# Reading a Nanobody Interface, Mutation by Mutation

The target is the bacterial polymerase beta nucleotidyltransferase domain-containing protein.

Target sequence: MTTEQQIVATFLPFAPEKIILFGSQAHGGNDEFSDIDLIIVYKTEKRFMDRLRDLYMAWNFSKAVDILAYTPDEFNMMIRENPFIQDAVANGKTLYARPH

Starting nanobody (the binder): QVQLQESGGGLVQAGGSLRLSCAASGRTDNIYMVGWFRQAPGKEREFVAAVNLFIGTTYNADSVKGRFTISRDNAKNTVSLQMNSLKPEDTAVYYCAARAVDEEKFTKSFYWGQGTQVTVSS

Folding the sequences together gives this model.
Amino acid sequence: MTTEQQIVATFLPFAPEKIILFGSQAHGGNDEFSDIDLIIVYKTEKRFMDRLRDLYMAWNFSKAVDILAYTPDEFNMMIRENPFIQDAVANGKTLYARPH
Amino acid sequence: QVQLQESGGGLVQAGGSLRLSCAASGRTDNIYMVGWFRQAPGKEREFVAAVNLFIGTTYNADSVKGRFTISRDNAKNTVSLQMNSLKPEDTAVYYCAARAVDEEKFTKSFYWGQGTQVTVSS
């Protein structure tokens, strides 16, 4: 199983709308703890930090990962307003998108 | 919003040990990752070790695997780096670093300590 397949399989139980791989594989970073940077978009009522806790608890591989977890509404706002997220989406790789 | 203070650096002979500590103060409840970087003279800063505070998983750079152990102290605001079998190549300024969630901006912030000198003599 490839790393990308492992990522999708790990987070699919959260019923994501979208999973995007970005960051260090596309851009170098000397202030990062992680080898893998992800945006995960899914419906949730949890606080931003509590989402991260849930998603990290599902991560069971030795590779370091860093996760940004947005609801669909938050993600739409971030891609309109946040240059870092705009860049991550433009230059990142969509690993999963929910069918219509 | 977060201040990090390193301690425990010093001069040690090759083969010896040191234990570095990093104390966090300020708004520490959103910190989820703490680690260590180092920078030798004339070199770029490099990752050494980190711990994910949610799940307890630790990560080490290959150059220090088996020799350095990162751990979280019982105080919960302190992270330590046990450095064994030290080599002259380990000589550097060691920086504590922390990654925290920014709930207001839906982003993350990265904080650095001031650094502590470790010198390993032959």
């Amino acid at each position: 199983m490839t790393t990308e397949q492992q990522i999708v399989a790990t987070f699919l139980p959260f019923a994501p709308e979208k999973i995007i791989l970005f960051g260090s594989q596309a851009h170098g970073g000397n202030d990062e703890f992680s080898d893998i940077d992800l945006i995960i978009v899914y419906k949730t009522e949890k606080r931003f930090m509590d989402r991260l806790r849930d998603l990290y608890m599902a991560w069971n591989f030795s590779k370091a990962v860093d996760i940004l977890a947005y609801t669909p509404d938050e993600f739409n706002m971030m891609i309109r307003e946040n240059p870092f997220i705009q860049d991550a989406v433009a230059n990142g790789k969509t690993l999963y998108a929910r069918p219509h | 919003q977060v201040q990090l203070q390193e301690s425990g650096g010093g001069l040690v002979q090759a083969g010896g040990s040191l234990r570095l500590s990093c104390a966090a103060s300020g708004r520490t409840d959103n910190i989820y990752m703490v680690g260590w970087f180092r920078q030798a003279p004339g070199k770029e800063r490099e990752f050494v070790a980190a711990v994910n505070l949610f799940i307890g998983t630790t990560y080490n750079a290959d150059s220090v695997k088996g020799r350095f152990t990162i751990s979280r102290d019982n105080a919960k605001n302190t992270v330590s780096l046990q450095m064994n079998s030290l080599k002259p190549e380990d000589t550097a300024v060691y920086y504590c670093a922390a990654r925290a969630v920014d709930e207001e901006k839906f982003t993350k912030s990265f904080y650095w300590g001031q650094g502590t000198q470790v010198t390993v003599s032959s």

All structures and binding outcomes here are computer predictions drawn from modelled interfaces; nothing has been measured in the laboratory.

## 1. F54Y with T107W

Problem: The starting design is the first running best. Its F54, in CDR2, becomes Y, and its T107, in CDR3, becomes W. Does the mutant gain from the two larger side chains?

Solution: The mutant is predicted to bind about as well as the running best, which stays as it is. F54 packs against the target's M49, L52, R53 and Y56; Y54 keeps all but M49. T107 only grazes the target, whereas W107 packs against its L68, M78, N82, F84 and I85. That new surface brings no predicted benefit, and the contacts don't explain why.

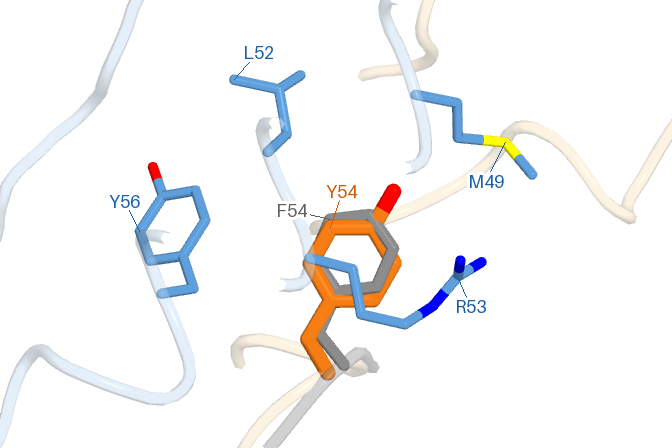
F54Y beside the target's M49, L52, R53 and Y56, with the old side chain gray, the new one orange and the target's residues blue. Throughout, dashed lines are the polar contacts of just the one model drawn; a bond that most other predictions lack is treated as absent in the text.

## 2. N52M with R99N

Problem: In CDR2, N52 becomes M; in CDR3, R99 becomes N. What happens when a positive charge is given up while a greasy side chain is added elsewhere?

Solution: No clear change: the mutant is predicted to bind on a par with the running best, which is kept. R99 forms salt bridges with the target's E32 and D66 and packs on its F33; N99 retains only the F33 contact. M52 packs on the target's Y56, which N52 merely grazes, but the binder's I55 loses its own packing there. The gain at 52 may offset the lost charge pairs, though the paired mutations can't show this.

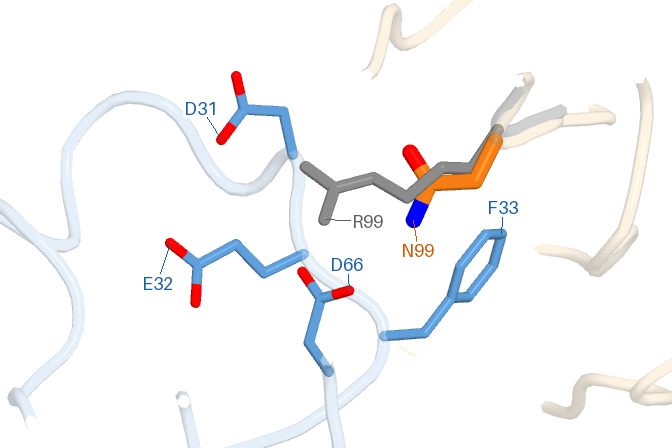
R99N beside the target's D31, E32, F33 and D66.

## 3. D29Y with F54P

Problem: D29, in CDR1, becomes Y, and F54 becomes P. Can the interface do without the aromatic ring at 54?

Solution: This mutant is predicted to bind worse, so the running best stands. P54 has no lasting contact with the target, and the packing on M49, L52, R53 and Y56 is gone. Y29 doesn't hold on to the target either, where D29 grazes M49. The likely reason is that proline is too small to replace phenylalanine's greasy surface, although D29Y may contribute.

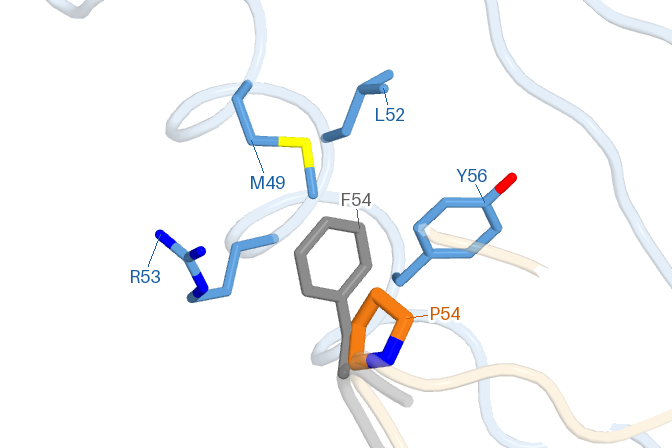
F54P beside the target's M49, L52, R53 and Y56.

## 4. Y59F with E103L

Problem: Y59, in CDR2, loses its hydroxyl to become F, while the acidic E103, in CDR3, becomes the greasy L. Which matters more, the hydroxyl or the charge?

Solution: The mutant is predicted to bind worse and is set aside. F59 still packs on the target's A64 and adds K63. E103 has more to lose: it forms a salt bridge with the target's R47, and its side chain hydrogen-bonds to the backbone of F48 and M49. L103 keeps none of this. Leucine can't pair with a positive charge, which probably hurts, but this mutant alone doesn't separate the two mutations.

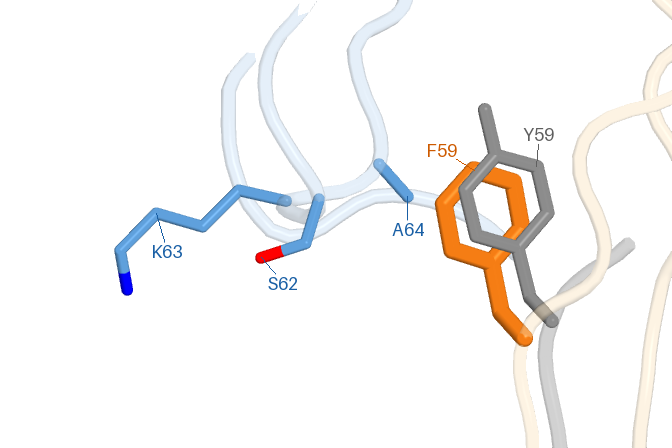
Y59F beside the target's S62, K63 and A64.

## 5. V101I with F110K

Problem: Two CDR3 positions change: V101 becomes the slightly larger I, and F110 becomes K. Is more bulk at one and a charge at the other an improvement?

Solution: Neither better nor worse, the mutant is predicted to bind much like the running best, which remains. I101 keeps V101's packing on the target's F48 and M49 and reaches L52 as well. K110 trades F110's packing on F33 for a side-chain hydrogen bond to the backbone of D31. Gains and losses appear to balance.

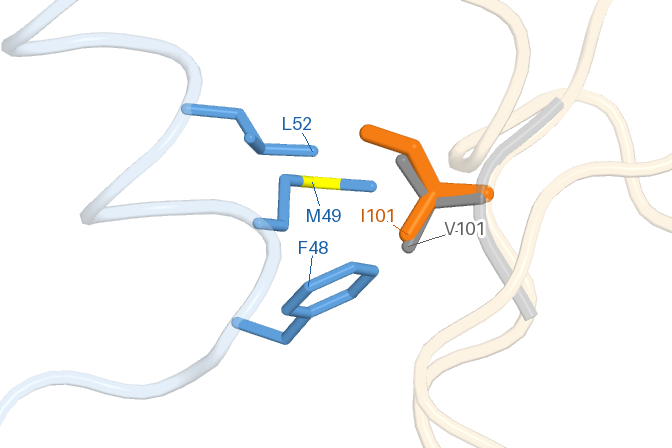
V101I beside the target's F48, M49 and L52.

## 6. M33K with F106L

Problem: M33, in CDR1, becomes K, and F106, in CDR3, becomes L. Can the binder take a charge at one position and a smaller side chain at the other?

Solution: It can: the mutant is predicted to bind better and becomes the running best. K33 still packs on the target's F33, as M33 does, and adds a side-chain hydrogen bond to the backbone of V65. L106 gives up packing on Y70 and M77 but keeps F48, E74 and the hydrogen bond from its own backbone to Y70. Lysine's added polar contact may help, but the credit can't be divided.

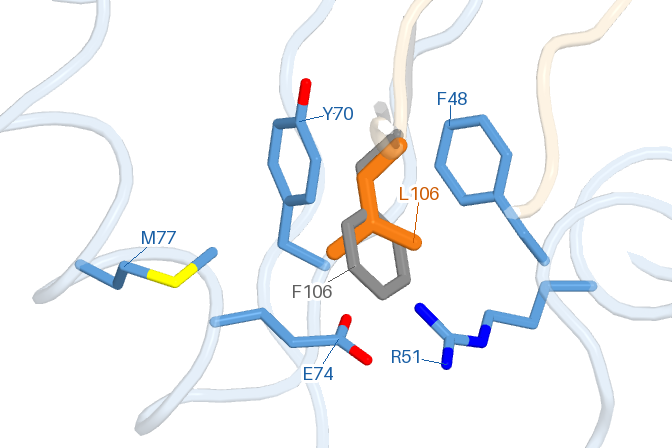
F106L beside the target's F48, R51, Y70, E74 and M77.

## 7. T57R with R99K

Problem: T57, in CDR2, becomes R, and R99 becomes K, one basic residue for another. Does either matter?

Solution: Together they do, since the mutant is predicted to bind better and is carried forward as the running best. T57 has no lasting contact with the target; R57 grazes N60 and F61. K99 keeps the packing on F33 and D66 and the salt bridge with D66, and adds one with D35. An extra charge pair is a plausible reason, though T57R may share the credit.

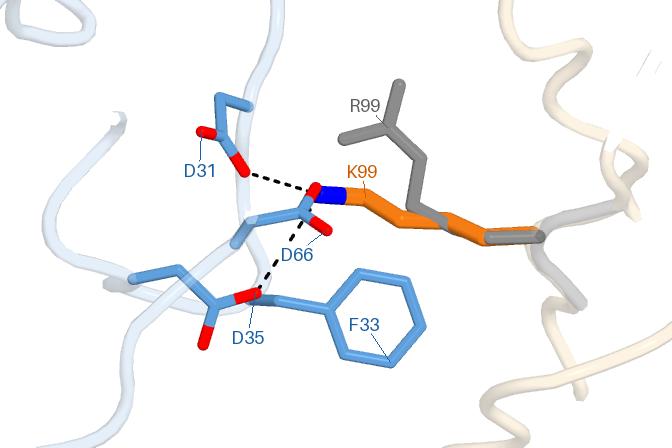
R99K beside the target's D31, F33, D35 and D66.

## 8. D29N with N52Q

Problem: D29 loses its charge to become N, and N52 grows by one carbon to become Q. Do such small changes register?

Solution: Hardly: the mutant is predicted to bind about equally well, and the running best is unchanged. N29 grazes the target's M49 just as D29 does. Q52 packs on Y56, but I55 loses its packing on the same residue, so one contact seems simply to replace another.

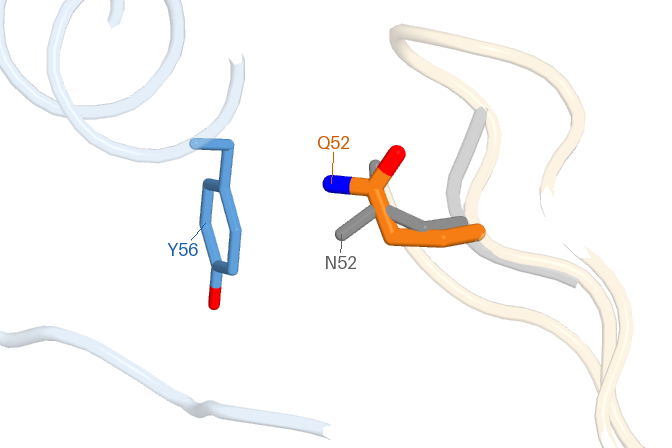
N52Q beside the target's Y56.

## 9. A50K with K99S

Problem: A50, in CDR2, becomes K while K99 becomes S. Can a positive charge move from one loop to another?

Solution: Apparently so, as the mutant is predicted to bind no differently overall; the running best stays. S99 loses K99's packing on F33 and D66 and its salt bridges with D35 and D66. K50 gives up A50's packing on F33 but pairs with D35, and the binder's K33 now pairs with D66. These replacement charge pairs probably explain the even result.

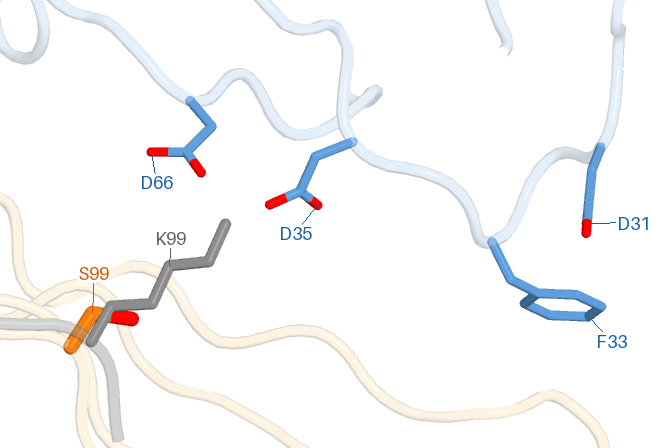
K99S beside the target's D31, F33, D35 and D66.

## 10. R57L with E103R

Problem: R57 becomes L, and E103 becomes R, reversing its charge. How does the target's R47 receive a basic partner?

Solution: The mutant is predicted to bind worse and is not kept. R103 packs on M49 but loses the salt bridge with R47 and the hydrogen bonds to the backbone of F48 and M49. L57 loses even R57's light touch on N60 and F61. Two positive charges can't form a salt bridge, a likely cause, but R57L could also weigh in.

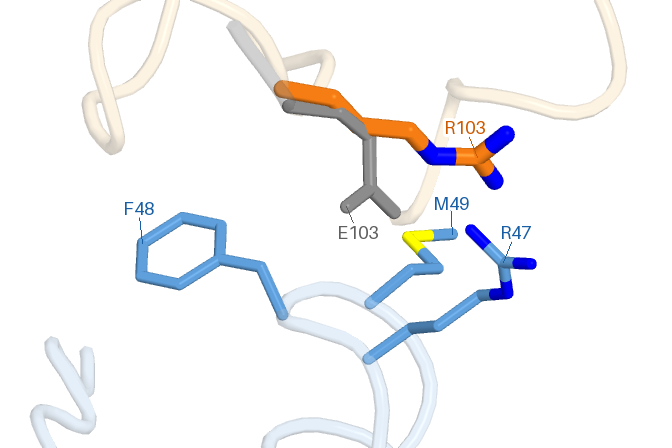
E103R beside the target's R47, F48 and M49.

## 11. F54M with D102P

Problem: F54 becomes M, greasy but not aromatic, and D102, in CDR3, becomes P. Does the interface tolerate both?

Solution: The mutant is predicted to bind far worse, and the running best remains. M54 still packs on M49, L52 and Y56, losing only R53. P102 drops D102's slight contact with F48, and the neighboring E103 loses its hydrogen bond to the backbone of M49. These losses look small for so large a drop; proline's rigidity may disturb the loop, but the contacts don't prove it.

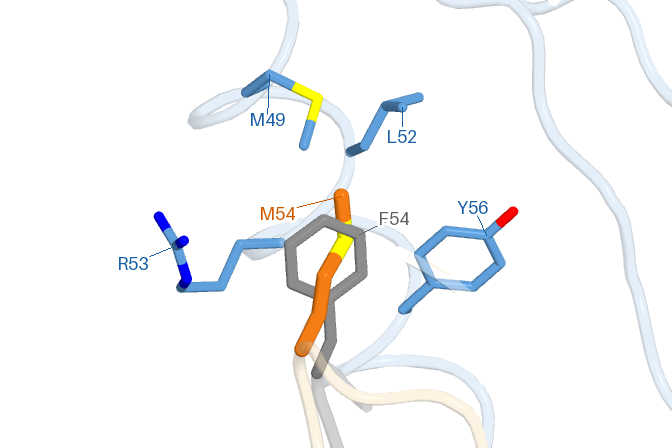
F54M beside the target's M49, L52, R53 and Y56.

## 12. K33G with E103R

Problem: K33 becomes G, which has no side chain, and E103 again becomes R. What is left of their contacts?

Solution: Little, and the mutant is predicted to bind worse, leaving the running best in place. G33 only brushes F33, without K33's salt bridge to D35 or its hydrogen bond to the backbone of V65. R103 packs on M49 but sits close to R47, a residue of like charge. Repulsion there is a reasonable inference, though the loss of K33 may count too.

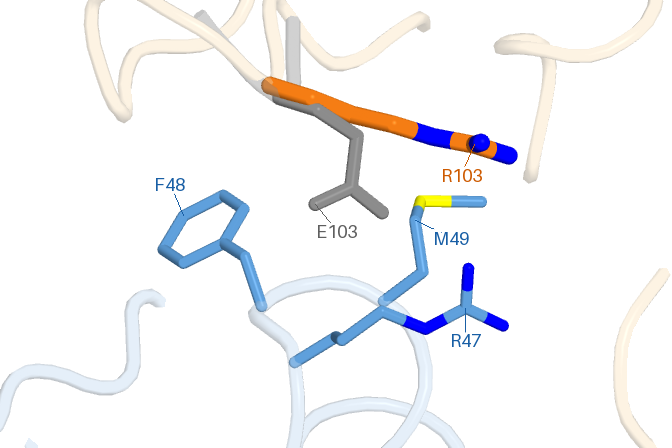
E103R beside the target's R47, F48 and M49.

## 13. F54I with Y59F

Problem: F54 becomes the branched I, and Y59 becomes F. Are the ring at 54 and the hydroxyl at 59 needed?

Solution: Seemingly not. The mutant is predicted to bind about as well as the running best, which is retained. I54 packs on the same four residues as F54: M49, L52, R53 and Y56. F59 keeps Y59's packing on A64. Greasy surface probably matters more at 54 than aromaticity does.

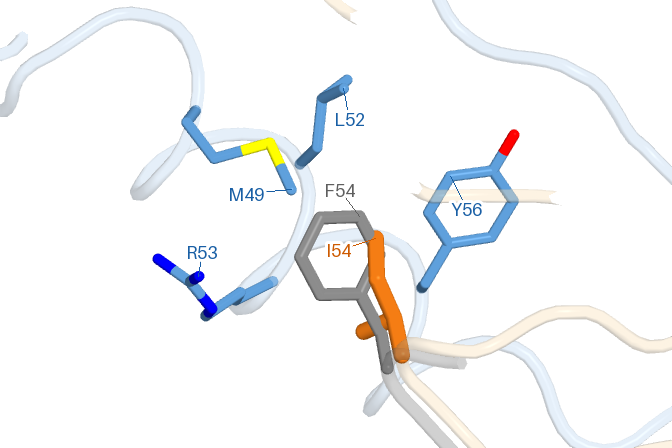
F54I beside the target's M49, L52, R53 and Y56.

## 14. N30I with K108L

Problem: N30, in CDR1, becomes I, and K108, in CDR3, becomes L. What follows from losing a lysine that pairs with the target's D66?

Solution: Little overall: the mutant is predicted to bind at the same level, and the running best stands. L108 keeps the packing on L68 but loses K108's packing on D66, its salt bridge there and its hydrogen bond to the backbone of I67. I30 grazes M49, as N30 does. K33 now pairs with D66, which may compensate.

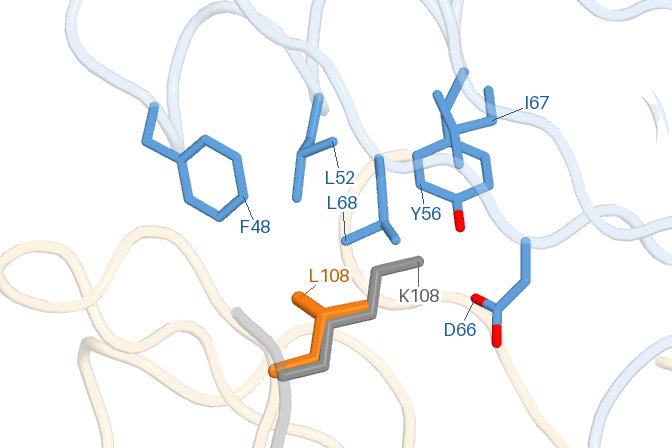
K108L beside the target's F48, L52, Y56, D66, I67 and L68.

## 15. F54L with F110V

Problem: Two phenylalanines shrink: F54 becomes L and F110 becomes V. Does the interface suffer?

Solution: On the contrary, the mutant is predicted to bind better and becomes the running best. L54 keeps all four of F54's packing partners, and its backbone gains a hydrogen bond to R53. V110 only skims F33, on which F110 packs. Elsewhere, the binder's R45 forms a salt bridge with E32. Leucine seems greasy enough for position 54, but F110V may also contribute.

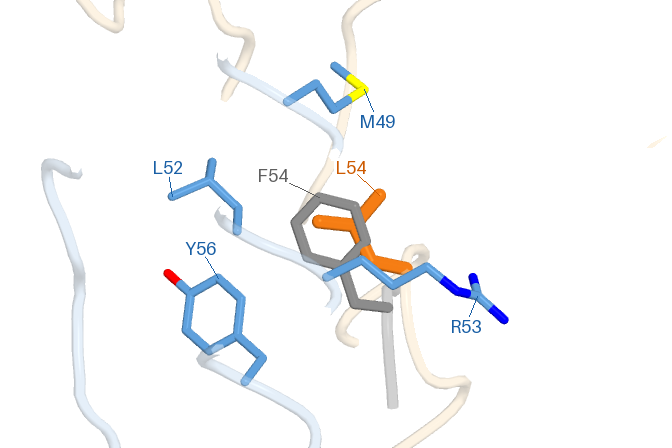
F54L beside the target's M49, L52, R53 and Y56.

## 16. L54F with V110E

Problem: L54 reverts to F, and V110 becomes the acidic E. Does the ring do better in this newer background?

Solution: It doesn't here; the mutant is predicted to bind worse and is dropped. F54 packs on the same four residues but lacks the backbone hydrogen bond to R53. E110 skims F33, as V110 does, while R45 loses its salt bridge with E32. An added negative charge may suit this acidic part of the target poorly, but L54F can't be excluded as a cause.

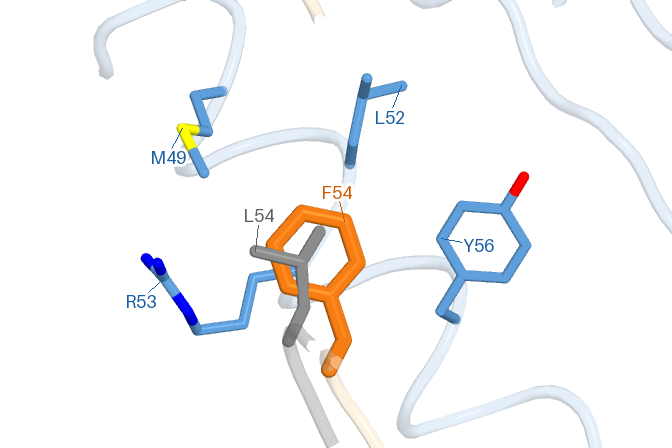
L54F beside the target's M49, L52, R53 and Y56.

## 17. Y32R with E103D

Problem: Y32, in CDR1, becomes R, and E103 becomes D, keeping its charge on a shorter side chain. Is charge enough at either place?

Solution: Evidently not, for the mutant is predicted to bind far worse, and the running best stays. Y32 packs on Y56 and hydrogen-bonds to D66. R32 makes a salt bridge with D66 and a hydrogen bond to Y56, but the packing is lost. D103 has no lasting contact, probably because it is too short to reach E103's partners. The two losses can't be weighed separately.

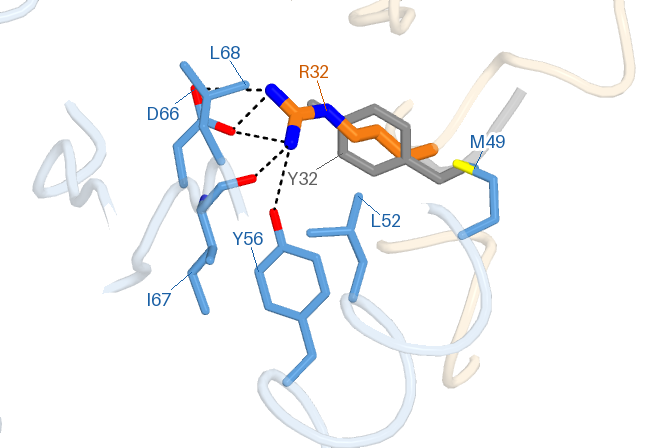
Y32R beside the target's M49, L52, Y56, D66, I67 and L68.

## 18. D29N with K99I

Problem: D29 becomes N, and K99 becomes the uncharged I. Is the lysine indispensable?

Solution: It appears not to be, since the mutant is predicted to bind about as well as the running best, which is kept. I99 packs on F33 but loses the salt bridges with D31 and D66. N29 grazes M49 as before. K33 gains a hydrogen bond to the backbone of V65, and new packing by N30 and Y32 may help make up the difference.

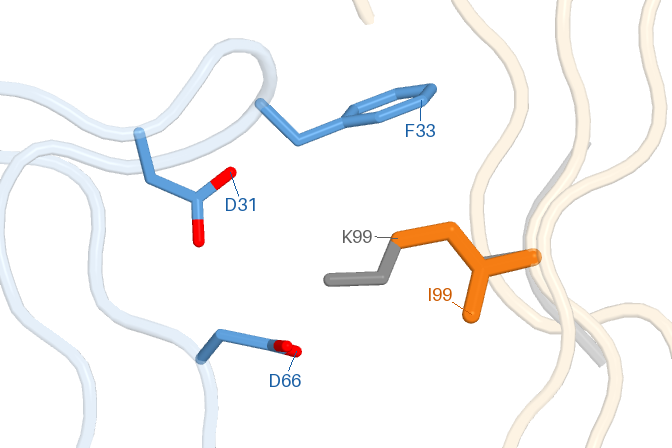
K99I beside the target's D31, F33 and D66.

## 19. Y32K with L54F

Problem: Y32 becomes K, and L54 becomes F. Can a lysine take over from the tyrosine?

Solution: The mutant is predicted to bind far worse, so the running best is unchanged. K32 forms a salt bridge with D66 but loses Y32's packing on Y56. F54 keeps L54's packing but not its backbone hydrogen bond to R53, and K108 loses its packing on L68. Lysine has no aromatic ring to set against Y56, which is the likelier source of the damage.

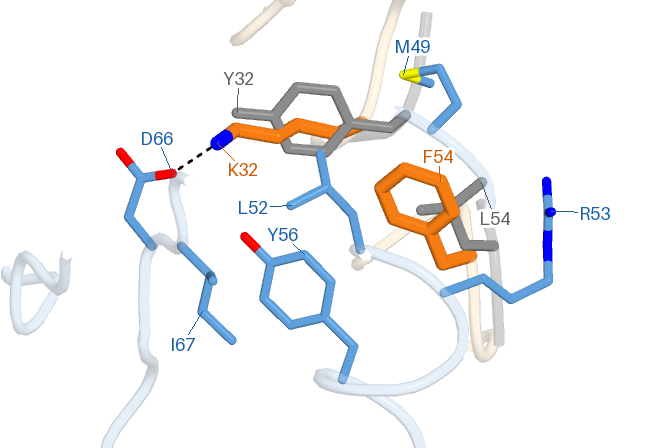
L54F and Y32K beside the target's M49, L52, R53, Y56, D66 and I67.

## The overall best

The best design is the mutant from section 15, carrying M33K, F54L, T57R, R99K, F106L and F110V. It is predicted to bind far better than the starting design.

Final nanobody sequence: QVQLQESGGGLVQAGGSLRLSCAASGRTDNIYKVGWFRQAPGKEREFVAAVNLLIGRTYNADSVKGRFTISRDNAKNTVSLQMNSLKPEDTAVYYCAAKAVDEEKLTKSVYWGQGTQVTVSS

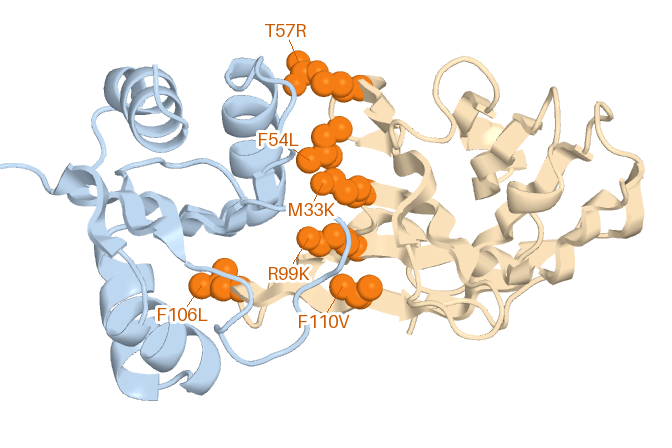
The whole final complex, with the target pale blue, the binder pale orange and the side chains that differ from the start as orange spheres.

## What this target wants from a binder

The predictions favor a greasy, mid-sized side chain at position 54, set against the target's M49, L52, R53 and Y56. L appears in the best design, I and Y hold level, and P does poorly, though every test there had a companion mutation.

At 32 they favor keeping Y, which packs on Y56 and bonds to D66. Both basic replacements do far worse, even with D66 still paired. At 103 they favor E, matched to R47 and the nearby backbone: L, R and D all accompany losses, though never alone.

Basic side chains suit the acidic patch around D31, E32, D35 and D66. K33 and K99 both arrive in improved mutants, yet 99 tolerates N, S and I, and K108 can become L, perhaps because neighboring lysines cover for one another. R57 also arrives with a gain, its own share unproven. At 106, L serves well against F48, Y70 and E74.

The things to avoid are a lost or reversed charge at 103, a proline at 54 and the loss of the ring at 32. Proline at 102 and an acid at 110 also look risky, on the evidence of one paired test each.